# A minibinder against a DUF6301 family protein

The target was a DUF6301 family protein from Cellulomonadaceae, possibly a single domain of it. Its binding site ran across several strands, their arginine-rich neighbouring loops, and a helix and loop near the C terminus.

Target sequence: MTETAHATSDDLRSILTAFSEAGWPVPRAEVVAIAERLGWTVRSDTERGIMFMTGLPYRRARADCLLLEDHLGQLTIGLTDRVDGDDAASREPLRAIERDLVAAAAEVLGEPSGSSAGRPRTYWDLDAGARIAVENTGDRVILAVLGKQVADVERAEARLGVDPDRVVGTDPEPA

The starting binder had 66 residues and three helices: DDDEDEVEAWFEKFNEALSKSGPAAKALMKALAKAAKENPEFSDIFSTMSSQLNRALKVEEFKALQ

Predicted starting complex, target first:
Amino acid sequence: MTETAHATSDDLRSILTAFSEAGWPVPRAEVVAIAERLGWTVRSDTERGIMFMTGLPYRRARADCLLLEDHLGQLTIGLTDRVDGDDAASREPLRAIERDLVAAAAEVLGEPSGSSAGRPRTYWDLDAGARIAVENTGDRVILAVLGKQVADVERAEARLGVDPDRVVGTDPEPA
Amino acid sequence: DDDEDEVEAWFEKFNEALSKSGPAAKALMKALAKAAKENPEFSDIFSTMSSQLNRALKVEEFKALQ
Repeated sequence: MTETAHATSDDLRSILTAFSEAGWPVPRAEVVAIAERLGWTVRSDTERGIMFMTGLPYRRARADCLLLEDHLGQLTIGLTDRVDGDDAASREPLRAIERDLVAAAAEVLGEPSGSSAGRPRTYWDLDAGARIAVENTGDRVILAVLGKQVADVERAEARLGVDPDRVVGTDPEPA
Repeated sequence: DDDEDEVEAWFEKFNEALSKSGPAAKALMKALAKAAKENPEFSDIFSTMSSQLNRALKVEEFKALQ
């Protein structure tokens, strides 16, 4: 009996293949077309964002797309059910799932381009400048698909030593 | 299904706020933090929307530094 439901390796492979092989930058219509080929359904479609239901077998199997200039800016795909992030007993099983999903992603994408030290996140930079990452949020594991604009910010922040969790409008000292 | 309707309503509210100027979006980020504390069963959508809103604002900030 599985304690925390999550995407299979085959489900993840299909998603990774679709977005890593997309024609970047990916316009809104192509995000929707890719989603439809993956069997996702549109739940909400607004000027700045699209919410999809992925149909994966856990609660709130959702993918949330941020659009920037009518192109994919960031797509956040839930890969697991949600756990109580404040419960230490729930965190280790989630980290085990994260490791399995990272390994499955590496089988598709190859060796990761890097990882973040302060946040459980493993990422792959694509040739066109987009980035795909597997991230443990503490509550669940997600797949983040970042268009070049967003990925460039992440790369710049890493280069400058800026805290990736900085909220805009605050000026914390550099790490 | 009722939970899914509420998640959709929050998603639409957040994207409407994201279409506004940066000052309004920053005020919304504070409101999201409060809402997340008051409604922990929806913390995943609040954290996703906060992250995405912050990233949209960071992209604009990065452009201004160019």

Binder helix 1 lay against the target around R43 to M51, while helix 3 ran from target R60 and R82, past Q74, to V153 and V168. All structures and binding effects here were computed, not observed experimentally. Each trial mutated the best design so far, called the reference, and was compared with it.

## The charged edges of the site

Trial 1 changed E to Y at position 4 and D to Y at position 44. Binder E4 had formed a salt bridge with target R43, and D44 with target R60 and R62. Predicted binding was weaker. Y4 rested against target R43, M53 and R60, and Y44 against target R82 and R140. Aromatic packing probably failed to repay the lost charge pairing, though either mutation could have been responsible.

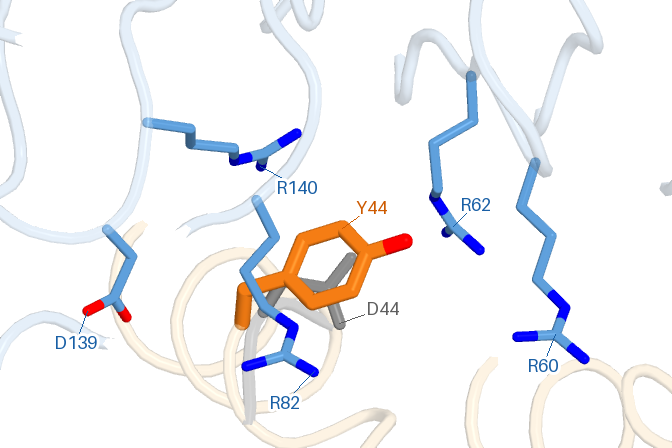
D to Y at position 44, with the old side chain gray, the new one orange, and target residues including R60, R62 and R82 blue. Each close-up shows one of several predicted models, with close polar atoms joined by dashes; some don't hold up in repeat predictions, and the text doesn't count them.

Trial 2 combined K to R at position 58 with K to L at position 63. Binder K58 had paired with target E157, touched V153 and V168, and hydrogen-bonded to the target backbone at P164 and R166; binder K63 had paired with target E69. The mutations were expected to reduce affinity greatly. The binder could not be placed reliably, so no new contacts were available to explain why.

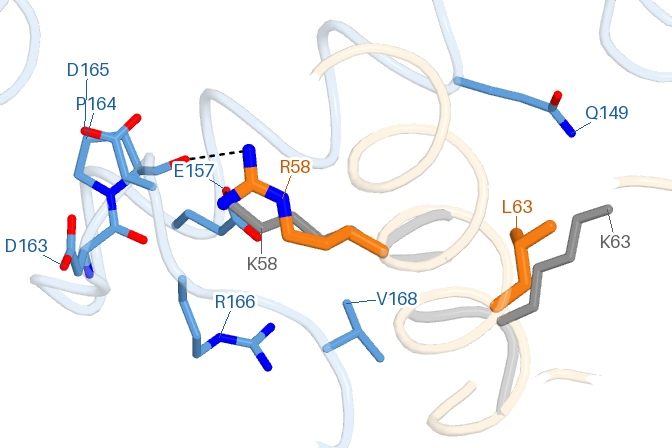
K to R at position 58 and K to L at position 63, with target Q149, E157 and R166.

In trial 3, F to N at position 42 accompanied K to H at position 58. The phenylalanine had leaned on target R60, and the lysine had linked target E157 to the C-terminal loop. This pair was predicted to be deleterious. N42 hydrogen-bonded to target R60, while H58 touched target R166 and V168 but not E157 or V153. A shorter, mostly neutral histidine may have been unable to span helix and loop.

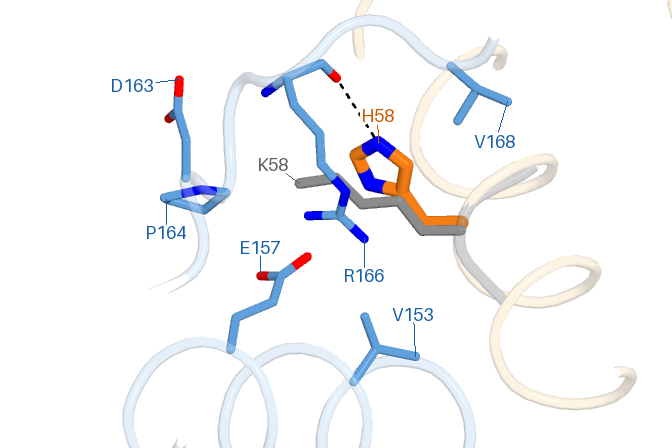
K to H at position 58, beside target E157, R166 and V168.

## Helix 1 and the middle of helix 3

Trial 4 changed N to S at position 15 and R to T at position 55. Binder N15 had touched target R48. Binder R55 had contacted target Q74 and V150 and paired with E154, but sat near the target's positive R121. Predicted binding was stronger, and this became the reference. S15 hydrogen-bonded to target T46 and the backbone of E47 and R48; T55 retained target Q74 and V150 and added L66. Closer polar pairing, relief of repulsion, or both plausibly outweighed the lost salt bridge.

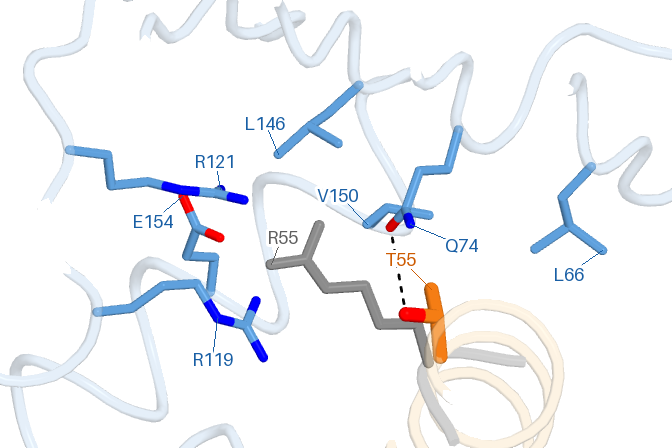
R to T at position 55, among target L66, Q74, R121 and E154.

Trial 5 changed only D to L at position 3, where the aspartate had made no lasting contact with the target. The mutation was predicted to be neutral and was not kept. Leucine found no steady partner either, which probably explained the indifference.

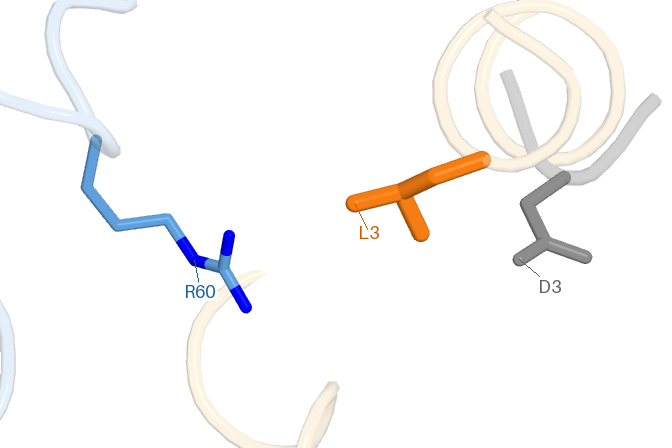
D to L at position 3, shown with target R60.

## Along helix 3

Trial 6 paired T to Y at position 48 with V to I at position 59. Binder T48 had sat on target D64 and T76 and hydrogen-bonded to R140, while binder V59 had nestled against target L68, Q149 and V150. Predicted binding was far weaker, and the modelled placement was uncertain. Both side chains had grown, so crowding was a possible cause, but no contacts could confirm it.

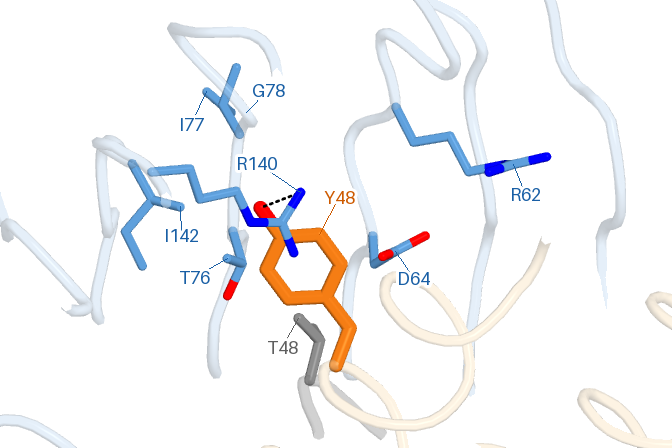
T to Y at position 48, near target D64, T76 and R140.

Trial 7 made K to L at position 58 and F to D at position 62. The lysine had bridged to target E157, and the phenylalanine had covered target V153 and A156. The combination was predicted to be strongly deleterious. No dependable complex emerged, although losing a charge pair and putting a carboxylate on a nonpolar patch were both plausible costs.

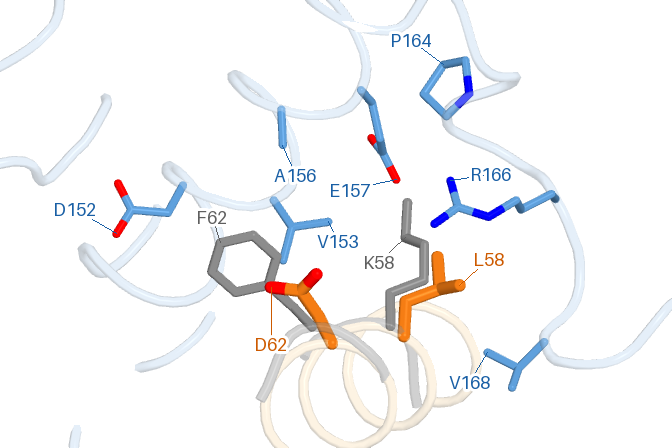
K to L at position 58 and F to D at position 62, with target V153, A156 and E157.

## The strands beneath helix 1

Trial 8 changed F to L at position 11 and S to A at position 43. Binder F11 had spread over target S44, T46, G49, I50 and M51, and binder S43 had hydrogen-bonded to target R82. These mutations were expected to reduce affinity sharply. L11 reached only target M51, A43 had no stable contact, and binder E8 lost target R43. Leucine probably could not cover the surface as a flat ring did, though the missing hydroxyl may also have mattered.

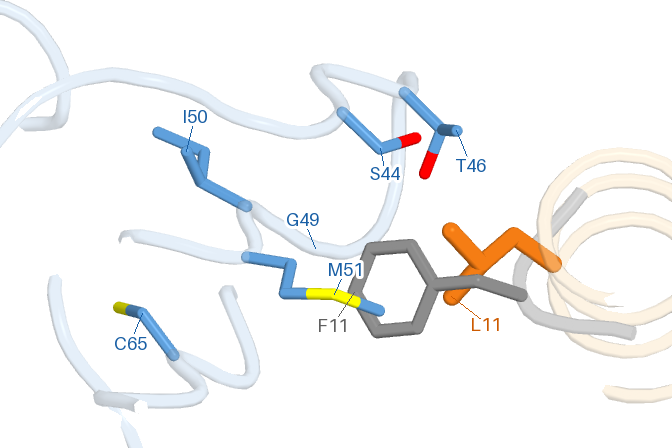
F to L at position 11, over target S44, G49 and M51.

In trial 9, F to E at position 11 removed the same ring from that surface, while I to L at position 45 replaced a residue lying against target R62. Predicted binding was much weaker. E11 kept only a hydrogen bond to target S44, and L45 shifted to target M51. Binder E4 and E8 lost their salt bridges with target R43, suggesting that helix 1 was less well seated.

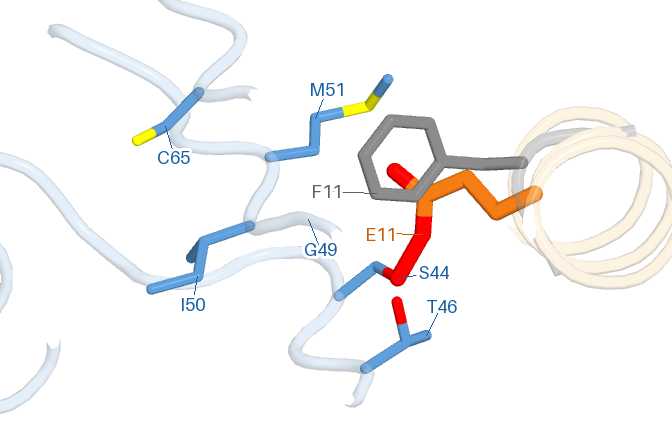
F to E at position 11, with target S44, T46 and M51.

## The binder's ends and the central strands

Trial 10 changed E to I at position 61 alone. The glutamate had paired with target R166 and touched V168. The mutation was predicted to be deleterious. Isoleucine merely grazed target V168, so the lost salt bridge was the likely cost, although contacts along binder helix 1 also shifted.

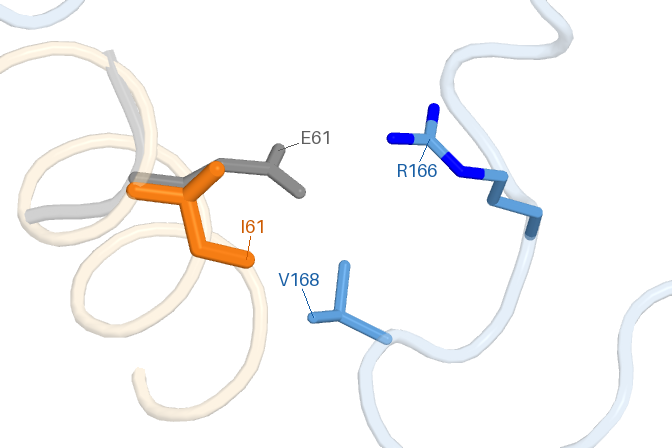
E to I at position 61, beside target R166 and V168.

Trial 11 made E to D at position 4, shortening a side chain that had packed and paired with target R43. This was expected to enhance affinity, and it was carried forward. D4 engaged target R43 in the same way, while binder M29 lost touch with target V167, so the contacts did not explain the gain.

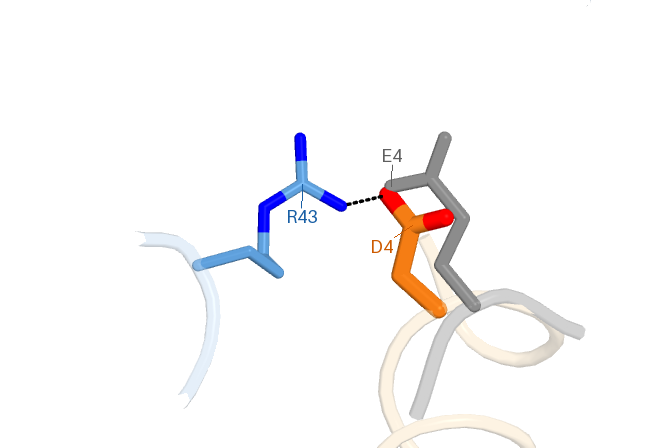
E to D at position 4, next to target R43.

Trial 12 combined D to S at position 1 with S to N at position 51. Binder D1 had lacked a steady partner, and S51 had only brushed target Q74. Predicted binding was stronger, and both mutations entered the reference. S1 stayed free, whereas N51 hydrogen-bonded to target Q74. The longer amide's reach was the likelier explanation, but it was never tested alone.

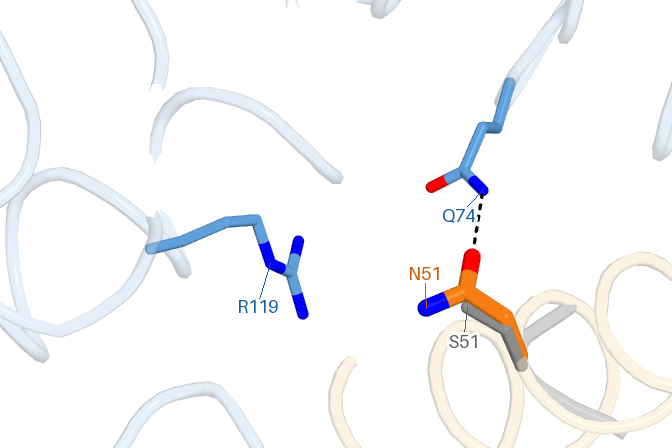
S to N at position 51, with target Q74 and R119.

## Helix 1 and the rest of the binding face

Trial 13 changed E to W at position 8 and E to Y at position 41. Binder E8 had paired with target R43, while E41 had made backbone hydrogen bonds with target R60 and R82. A large drop in affinity was predicted. W8 lay against target S44 instead, and Y41 held target R60 but lost R82. As in trial 1, aromatic rings seemed poor substitutes for acids near these arginines.

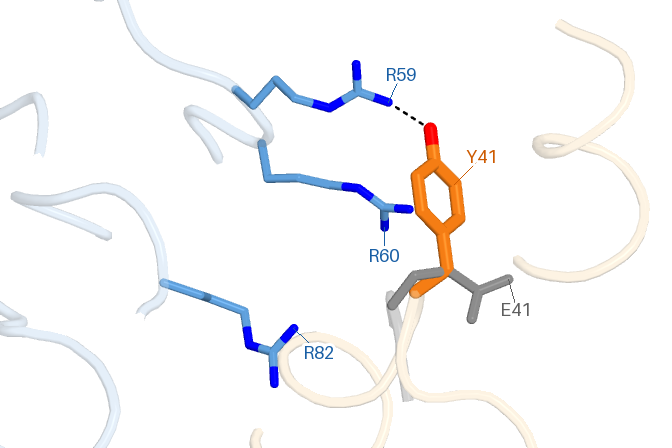
E to Y at position 41, near target R59, R60 and R82.

Trial 14 paired F to T at position 11 with M to W at position 29. The phenylalanine had covered the target patch from S44 to M51, and the methionine, in this reference, again touched target V167. The pair was predicted to be highly deleterious. T11 reached target S44 and T46 but not G49, I50 or M51, and W29 scarcely met target V167. Poorer packing at either position could have accounted for it.

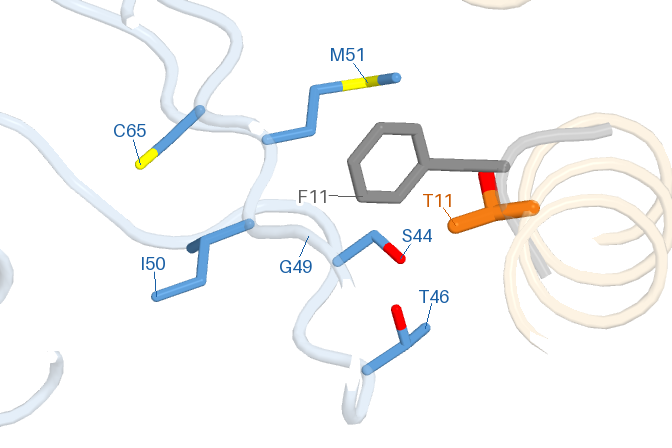
F to T at position 11, over target S44, T46 and M51.

Trial 15 made E to V at position 8 and F to Y at position 62. The glutamate had bridged to target R43, and the ring had rested on target V153 and A156. Predicted binding fell steeply. Y62 kept the same neighbours and V8 still touched target R43, but without a salt bridge, and binder D4 lost that arginine too. Lost charge pairing was the more visible suspect, though the added hydroxyl could not be excluded.

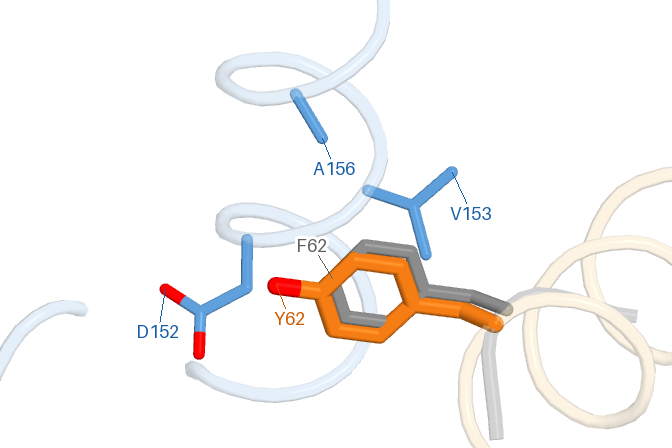
F to Y at position 62, against target D152, V153 and A156.

Trial 16 changed V to E at position 7 and Q to H at position 52. Binder V7 had touched target M51, and Q52 had hydrogen-bonded to target T76 and the backbone of D64 and Q74. The mutations were expected to reduce affinity greatly. E7 left target M51 for salt bridges with R60 and R62, while H52 kept the bond to target T76 but lost the backbone bonds. The new charge pairs apparently could not offset the lost packing or the amide's bonding geometry.

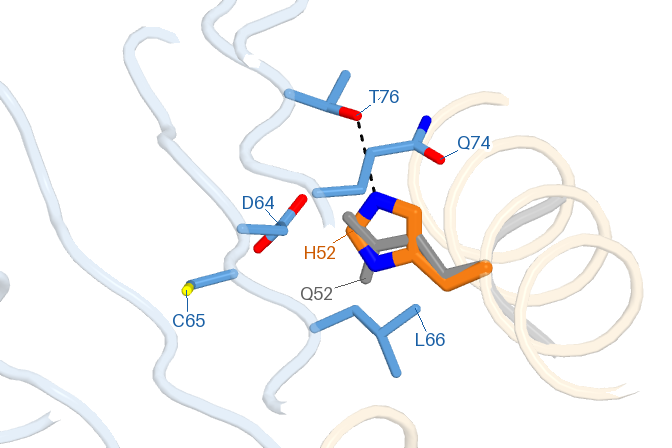
Q to H at position 52, among target D64, L66, Q74 and T76.

## The whole interface

The best design came from trial 12, and its predicted binding was far stronger than the starting design's, with a confidently modelled interface. It carried D to S at position 1, E to D at position 4, N to S at position 15, S to N at position 51 and R to T at position 55.

Final sequence: SDDDDEVEAWFEKFSEALSKSGPAAKALMKALAKAAKENPEFSDIFSTMSNQLNTALKVEEFKALQ

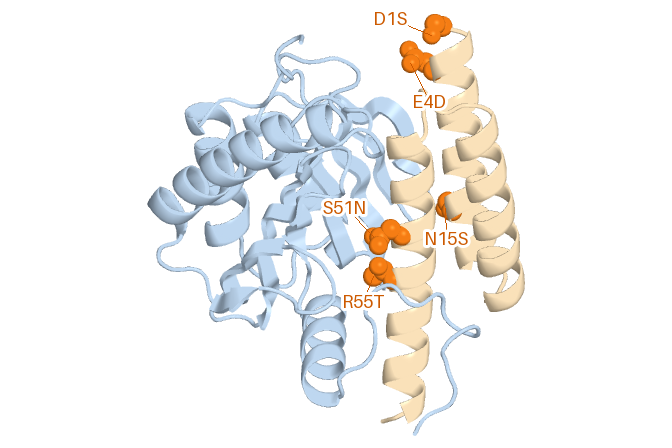
The final complex, with the target pale blue, the binder pale orange, and side chains that differ from the start as orange spheres.

The predictions favored acids facing the target's arginines: binder D4 and E8 at target R43, binder D44 at target R60 and R82, and binder E61 at target R166. They favored compact polar side chains elsewhere, with binder S15 beside target T46 and binder T48, N51, Q52 and T55 over the strands around target Q74 and T76. The preferred packing came from binder F11 on the strands around target G49, and binder V59 and F62 on the target helix, with binder K58 reaching target E157 and the adjacent loop.

The predictions argued against replacing interface acids with hydrophobic residues, giving up the ring at binder position 11, or exchanging the lysine at 58, and possibly against extra bulk at 48 or 59. Among the interface positions, only the preferences for aspartate over glutamate at 4 and glutamate over isoleucine at 61 rested on single mutations; the others were inferred from pairs.